# Minibinder variants against a bacterial metallopeptidase family protein

The target is a bacterial metallopeptidase family protein.

Target sequence: MNRTGFEKLVDQAIRELPREFRKKLSNVVVMVEASPSDELLDELEVPPGDTLFGLYEGTPLTERGFESPLYPDRIRIFQDPIEEECENEDEIKEEIKTTIVHEVAHFFGLDDDYLETLGY

Starting binder: MKELLQELIDHYAEYRGSNPLFLDDEEDREEAREEAREALEELLELDDEGLKEAMEEFEGFLEIYKEAVAQNAERDPALAPVIDAWEALLAQ

The predicted pose of the binder on its target:
């Protein structure tokens, strides 16, 4: 689909996340990109033949000294890999939700029990 | 410098509190605004050199945020004034 249509699915996916989860993301800028660069995949040591659906970038809470940073964190969503995995818009939206939840869980150390309460 | 910094703080607070995608009601929005103001108020205590050094760390990030605004002008309308305020501070 075109970028604008994909971006609206991203907005819908975020609105469908649980309220408690969305509040944790209130200081986040969302970016949509076509695909991860080869340089990014090498930097993250992604195995050959694998790719990324998304990436959360920010300062880990344990490294933040005093309080909120001067800049928001960023979530990068990679359109082409997600569309290649999915057959329709409903699947694309669900994959975006899964991608966001798992990237955020990894970054913030959210446990499996919490994710299960959200259906992930 | 302090006037420009106060403008940044006000715009950042509005940005943090204005995005309905992440925040459901006005109580949550106001909490986000207060959190944003508290986080940045310490910048008012820096001298011009200290503030300039803090802002230079964000120069690379400004290009990222400009792209976000360009991609999603309707989604993130409050972000553009924040970008403008950061650029004004960096020009000092």
């Amino acid at each position: 689909m075109n970028r604008t249509g994909f971006e609206k699915l991203v907005d819908q996916a975020i609105r469908e996340l649980p309220r408690e989860f969305r509040k944790k993301l209130s200081n986040v800028v969302v970016m949509v990109e076509a695909s991860p660069s080869d340089e990014l995949l090498d930097e993250l040591e992604v195995p050959p033949g694998d790719t990324l659906f998304g990436l959360y970038e920010g300062t880990p809470l344990t490294e933040r000294g005093f309080e909120s940073p001067l800049y928001p964190d960023r979530i990068r969503i990679f359109q082409d890999p997600i569309e290649e995995e999915c057959e329709n818009e409903d699947e694309i939206k669900e994959e975006i939700k899964t991608t966001i939840v798992h990237e955020v869980a990894h970054f913030f150390g959210l446990d499996d029990d919490y994710l299960e309460t959200l259906g992930y | 410098m302090k006037e420009l910094l106060q403008e940044l703080i006000d715009h950042y607070a509005e940005y943090r509190g204005s995005n309905p995608l992440f925040l459901d009601d006005e109580e949550d929005r106001e909490e986000a605004r207060e959190e944003a103001r508290e986080a940045l108020e310490e910048l008012l205590e820096l001298d011009d050199e200290g503030l300039k050094e803090a802002m230079e760390e964000f120069e690379g990030f400004l290009e990222i945020y400009k792209e976000a605004v360009a991609q999603n002008a309707e989604r993130d309308p409050a972000l553009a004034p924040v970008i403008d305020a950061w650029e004004a501070l960096l020009a000092q």

Every effect on binding described here, like every structure, comes from computation rather than experiment.

## The helices facing the target's 66–72 loop

The first mutant has alanine in place of Phe61, in the binder's third helix. The starting design cannot be placed reliably on the target, so the phenylalanine has no assignable contacts. The mutation is predicted to boost binding greatly. Ala61 rests against target Tyr71, suggesting that a methyl group fits where a ring is too bulky. This becomes the best design so far.

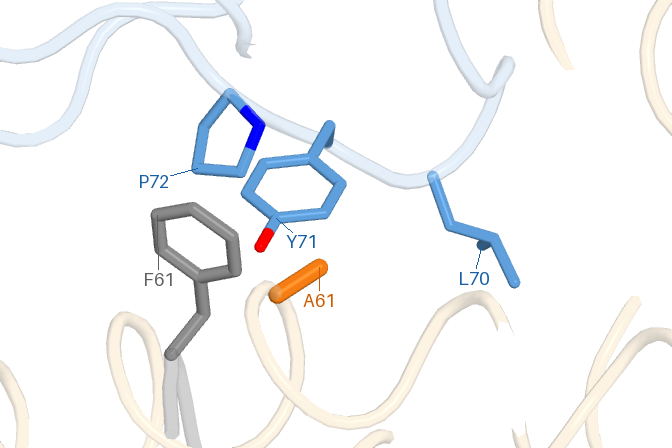
Alanine (orange) in place of binder Phe61 (gray), with target Leu70, Tyr71 and Pro72 in blue. Here and below, any dashes link polar atoms that lie close in one sampled model; only those that persist from model to model count as bonds in the text.

Next come leucine in place of Arg16, which lies against target Asn27, and glutamine in place of Ile64, which touches target Val29, Tyr71, Pro72 and Arg74. This mutant is less likely to bind, by the model, and is dropped. Leu16 still meets Asn27, but Gln64 offers only a hydrogen bond to Arg74, perhaps a poor exchange for broad nonpolar contact.

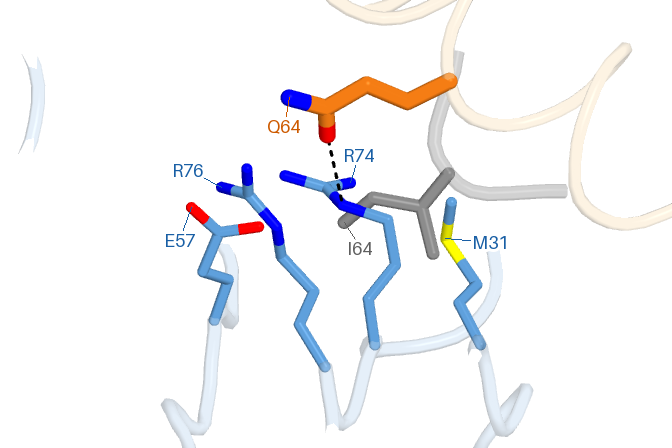
Glutamine in place of binder Ile64, with the old binder overlaid on the new pose, near target Met31, Glu57, Arg74 and Arg76.

Another mutant has methionine in place of Tyr12, valine in place of Tyr15 and isoleucine in place of Ala61. Tyr12 contacts target Leu70 and hydrogen-bonds to the Pro69 backbone, Tyr15 grazes target residues 27–29, and Ala61 meets target Tyr71. Together they are predicted to impair binding severely. No reliable complex emerges; renewed crowding at position 61 is plausible, though losing two rings could also matter.

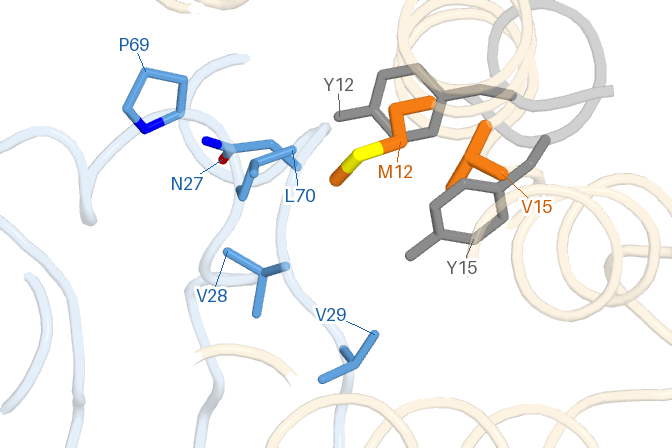
Methionine and valine in place of binder Tyr12 and Tyr15, with target Asn27, Val28, Val29, Pro69 and Leu70.

## Along the third helix and the loop beyond

Glutamate in place of Gly60, which skims target Tyr71, is paired with lysine in place of Arg75. That loop arginine forms salt bridges with target Glu7 and Asp11 and hydrogen-bonds to the target's Val30 backbone. By the model, the mutant is far less likely to bind. It has no dependable placement, possibly because lysine cannot reproduce arginine's spread of hydrogen bonds, or because position 60 has little room.

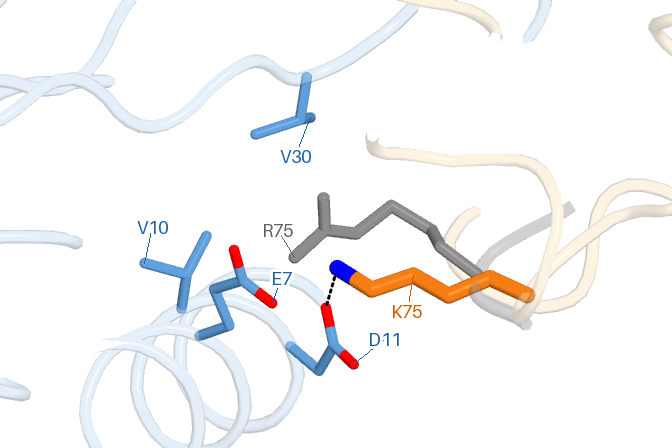
Lysine in place of binder Arg75, with target Glu7, Val10, Asp11 and Val30.

The next combines lysine in place of Arg16, phenylalanine in place of Gly60 and isoleucine in place of Trp86, in the fourth helix. The originals lie beside target Asn27, Tyr71 and Leu70, respectively. The set is predicted to diminish binding sharply. The binder's position again becomes uncertain, perhaps through added bulk near Tyr71 or reduced cover for Leu70.

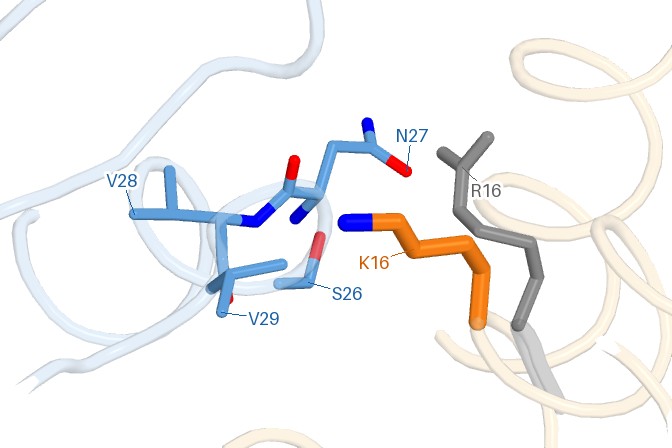
Lysine in place of binder Arg16, with target Ser26, Asn27, Val28 and Val29.

Glycine in place of Ala39, which brushes target Pro69, comes with asparagine in place of Gln71, which touches target Met31 and hydrogen-bonds to the Val32 backbone. This mutant is much less likely to bind, by the model. Asn71 only grazes target Glu7, and Gly39 stays peripheral. Shorter reach and a glycine-loosened second helix are both possible causes. Ala61 remains the only mutation kept.

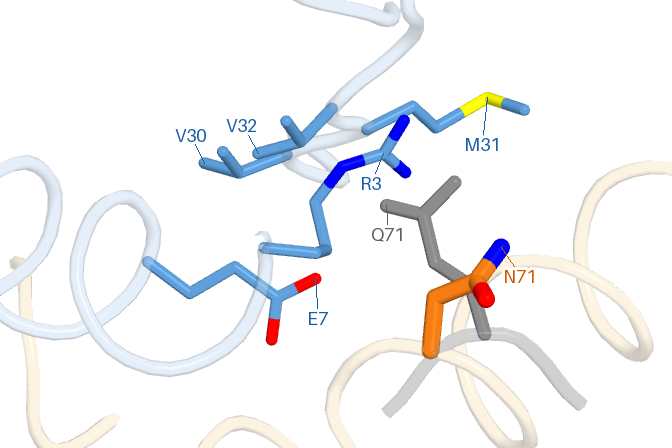
Asparagine in place of binder Gln71, with target Glu7, Val30, Met31 and Val32.

## The loop after the first helix

Lysine in place of Leu21 alters a side chain lying across target Asp11, Ile14 and Arg15. The mutation is predicted to impair binding. Lys21 gains a salt bridge to Asp11 but leaves Ile14, and binder Asp25 loses its salt bridge to target Arg19. Nonpolar contact seems worth more here than the new charge pair.

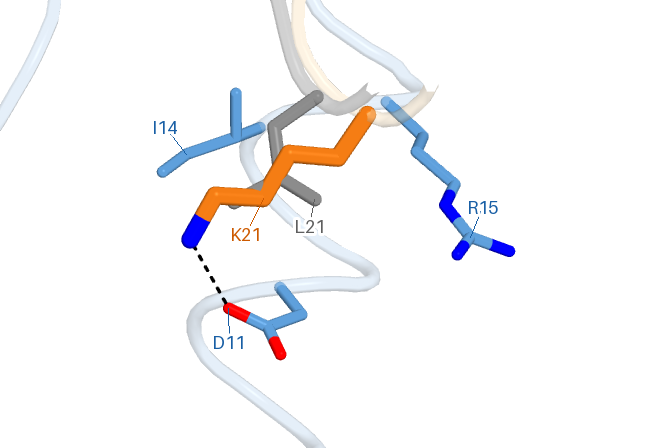
Lysine in place of binder Leu21, with target Asp11, Ile14 and Arg15.

Isoleucine in place of that same Leu21 is joined by alanine in place of Leu23, which touches target Ser26, and phenylalanine in place of Leu89, which has no consistent partner. The trio is predicted to diminish binding greatly. Ile21 meets target Ile14, Arg22, Leu25 and Ser26, while binder Phe22 loses the first three, and neither Ala23 nor Phe89 holds a contact. The loop apparently rearranges unfavorably.

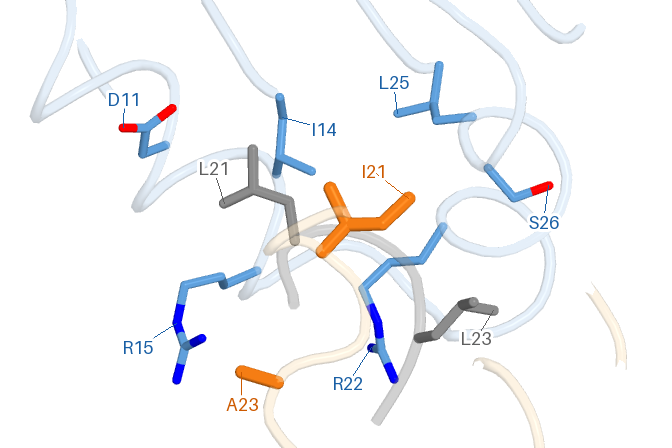
Isoleucine and alanine in place of binder Leu21 and Leu23, with target Asp11, Ile14, Arg15, Arg22, Leu25 and Ser26.

## Around the target's 28–32 strand and Leu70

The following mutant has phenylalanine in place of Tyr12, glutamate in place of Ala39 and tyrosine in place of Asp76. Tyr12 engages target Pro69 and Leu70, Ala39 just reaches Pro69, and Asp76, in a loop, has no regular contact. By the model, this design is more likely to bind. Phe12 keeps Leu70 without the hydroxyl's bond, Glu39 leans on Pro69, and Tyr76 covers target Val29 while hydrogen-bonding to the flanking Val28 and Val30 backbone. That new hold on the strand is an attractive explanation, though it is not tested alone. All three mutations enter the best design so far.

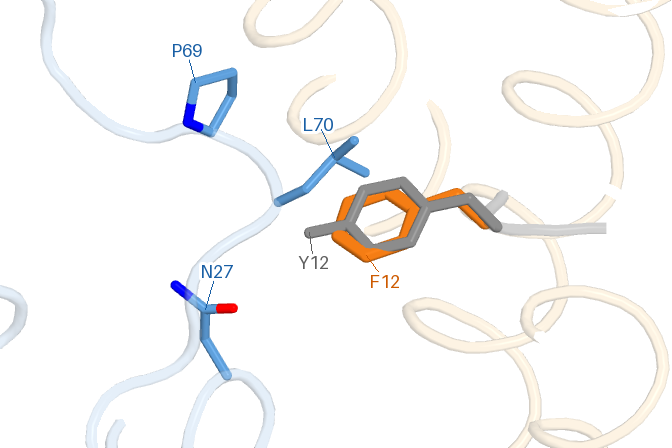
Phenylalanine in place of binder Tyr12, with target Asn27, Pro69 and Leu70.

Onto this go isoleucine in place of Leu21, lysine in place of Arg75 and phenylalanine in place of Trp86. On the target, the leucine touches Asp11, Ile14 and Arg15, the arginine links Glu7, Asp11 and Val30, and the tryptophan covers Leu70. The combination is predicted to impair binding. Phe86 retains Leu70, but Ile21 keeps only Ile14 and Lys75 only Asp11, so thinner contact from both loops probably contributes.

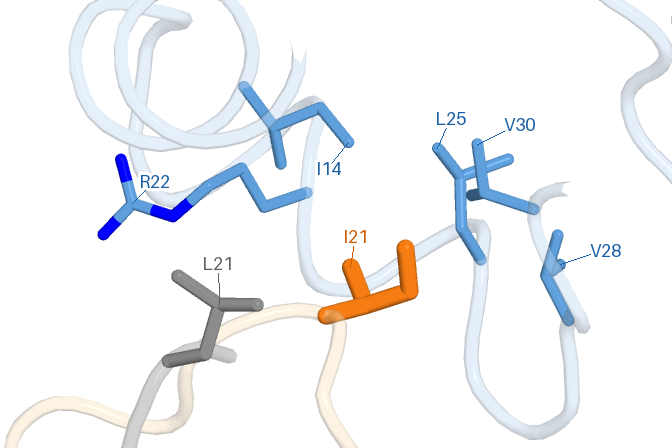
Isoleucine in place of binder Leu21, with the old binder overlaid on the new pose, near target Ile14, Arg22, Leu25, Val28 and Val30.

Next are glycine in place of Glu57, alanine in place of Tyr65 and serine in place of Arg75, with its two salt bridges. Binder Glu57 contacts target Thr62, Glu63 and Arg64, while Tyr65 nestles among target Val29, Leu70 and Pro72. The resulting mutant is far less likely to bind, by the model. No trustworthy complex remains, probably because three well-connected side chains are cut back at once.

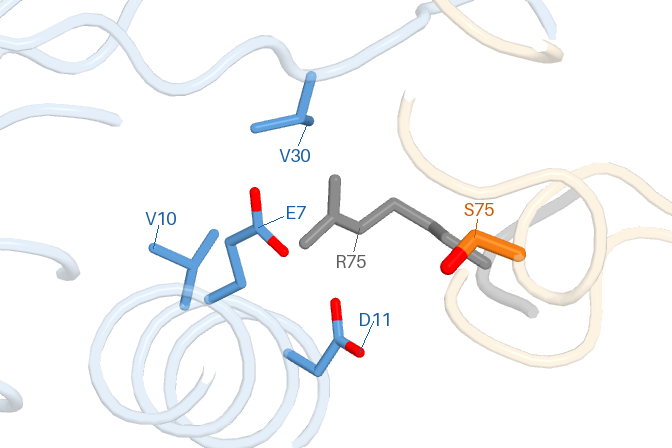
Serine in place of binder Arg75, with target Glu7, Val10, Asp11 and Val30.

Tyrosine in place of Leu40, which sits on target Pro69 and Leu70, accompanies aspartate in place of Ile64, which spans target Val29, Tyr71, Pro72 and Arg74. These are predicted to diminish binding steeply. Tyr40 keeps both partners and adds a hydrogen bond; Asp64 forms a salt bridge with Arg74 but gives up Val29 and Tyr71. As with glutamine, a polar group may suit this largely nonpolar patch poorly, although neither mutation at 64 is tried alone.

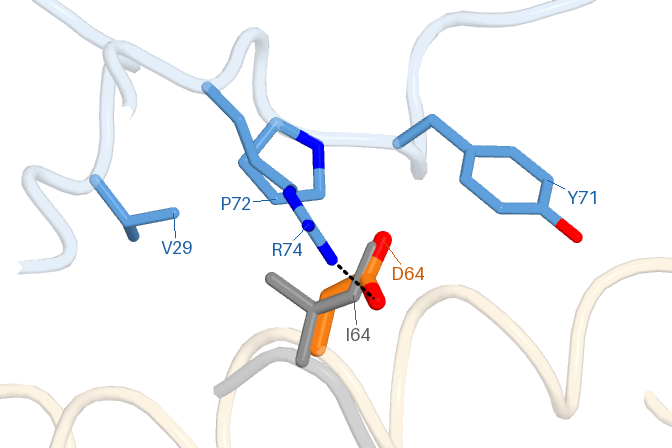
Aspartate in place of binder Ile64, with target Val29, Tyr71, Pro72 and Arg74.

Another mutant carries methionine in place of Phe12, tyrosine in place of Glu31 and tryptophan in place of Arg75. Phe12 touches target Leu70, Glu31 grazes target Lys23, and Arg75 pairs with target Glu7 and Asp11. By the model, it is less likely to bind. Met12 keeps Leu70, Tyr31 finds no lasting partner, and Trp75 lies over target Glu7, Val10 and Val30. A neutral ring cannot replace the salt bridges, which may explain the decline.

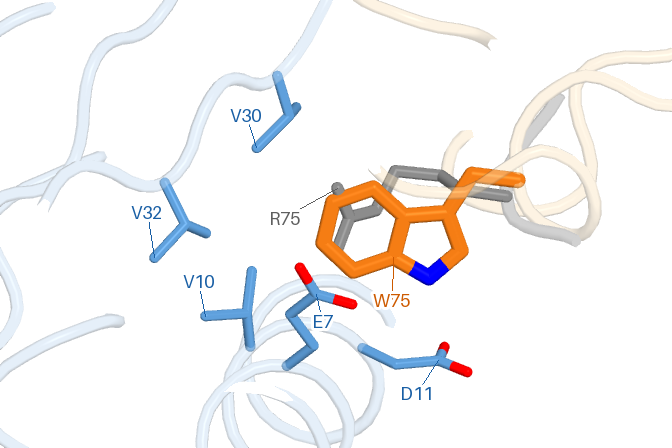
Tryptophan in place of binder Arg75, with target Glu7, Val10, Asp11, Val30 and Val32.

## Near the target's Ser68, Arg22 and Tyr71

Glutamine in place of Phe58, which touches target Thr62 and Ser68, is combined with asparagine in place of Gln71, which bonds to the target's Val32 backbone. Predicted binding is essentially unchanged, and the pair is not kept. Gln58 hydrogen-bonds to Ser68 and contacts target Leu70 and Tyr71, perhaps an even trade for the ring. Asn71 retains the Val32 bond here, so its shorter reach is not always a handicap.

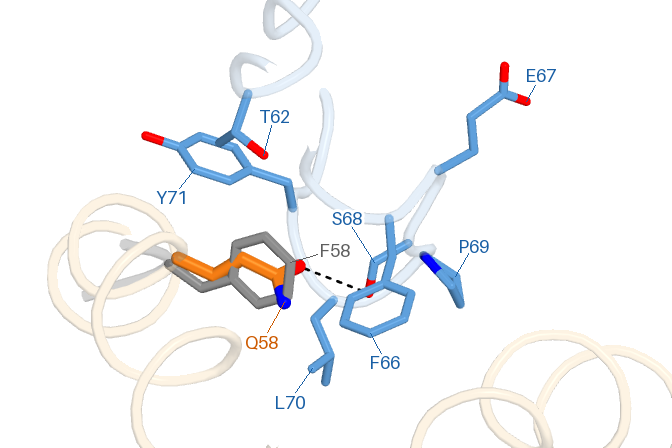
Glutamine in place of binder Phe58, with target Thr62, Ser68, Leu70 and Tyr71.

Glutamine in place of Phe58 returns alongside glutamate in place of Phe22, a loop residue resting on target Ile14, Leu25 and Ser26. This pairing is predicted to improve binding. Gln58 again bonds to target Ser68, the Glu22 backbone bonds to target Arg22, and binder Tyr15 and Arg16 gain hydrogen bonds to target Asn27 and Ser26. Since Glu22 makes no salt bridge, the benefit may come from the loop resettling. Both mutations are carried forward.

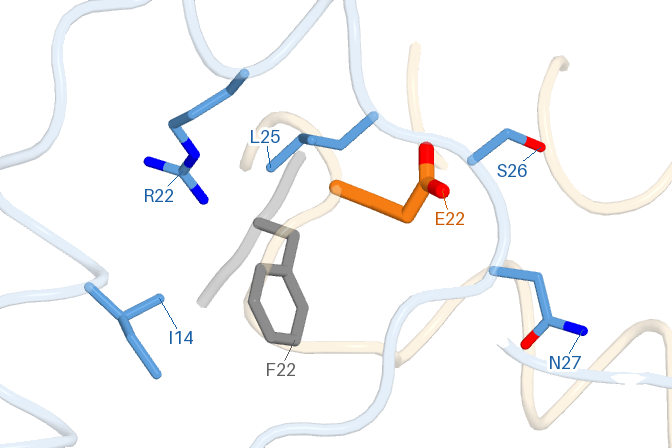
Glutamate in place of binder Phe22, with target Ile14, Arg22, Leu25, Ser26 and Asn27.

Aspartate in place of Glu42 and serine in place of Gly60 alter residues that only brush target Phe66 and Tyr71, respectively. The two are predicted to diminish binding. Asp42 has no stable contact, Ser60 remains marginal, and the new bonds from binder Tyr15 and Arg16 give way to others from Asn19. The local contacts do not explain this result.

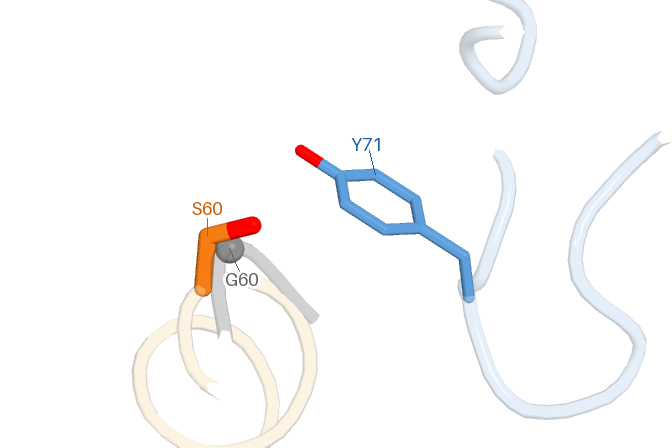
Serine in place of binder Gly60, with target Tyr71.

## The whole interface

The best design overall carries Phe12, Glu22, Glu39, Gln58, Ala61 and Tyr76. By the model, it is far more likely to bind than the start, and its interface is well defined.

Final sequence: MKELLQELIDHFAEYRGSNPLELDDEEDREEAREEAREELEELLELDDEGLKEAMEEQEGALEIYKEAVAQNAERYPALAPVIDAWEALLAQ

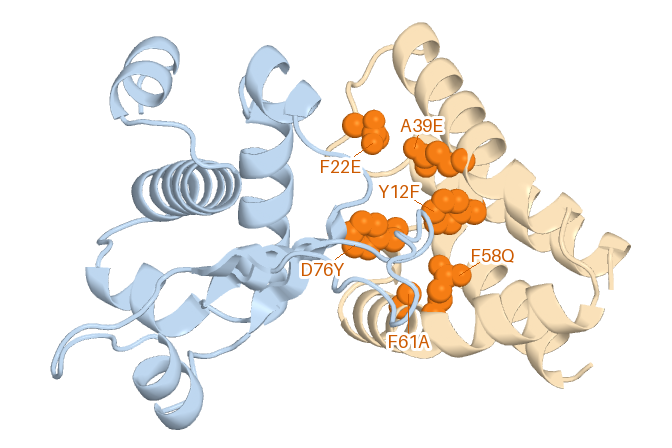
The final complex, with the target pale blue, the binder pale orange and side chains that differ from the start as orange spheres.

The predictions favor a largely nonpolar cradle for the target's Pro69–Pro72 stretch, built from binder Phe12, Leu40, Met55, Ile64, Tyr65 and Trp86. The clearest preference is for a small side chain at position 61, opposite target Tyr71. Elsewhere they favor leucine at 21 against target Ile14, and arginine at 75 to pair with both target Glu7 and Asp11. Tyr76 along the target's strand, Gln58 beside target Ser68, Glu22 and Glu39 are favored too, but only in the combinations tried.

The predictions argue against bulk at binder position 61 and lysine at 21. Less directly, since other mutations come along, they disfavor polar residues at 64 and replacement of Gly60 or Arg75. On this surface, a new salt bridge or hydrogen bond often fails to repay, in predicted binding, the nonpolar contact it displaces.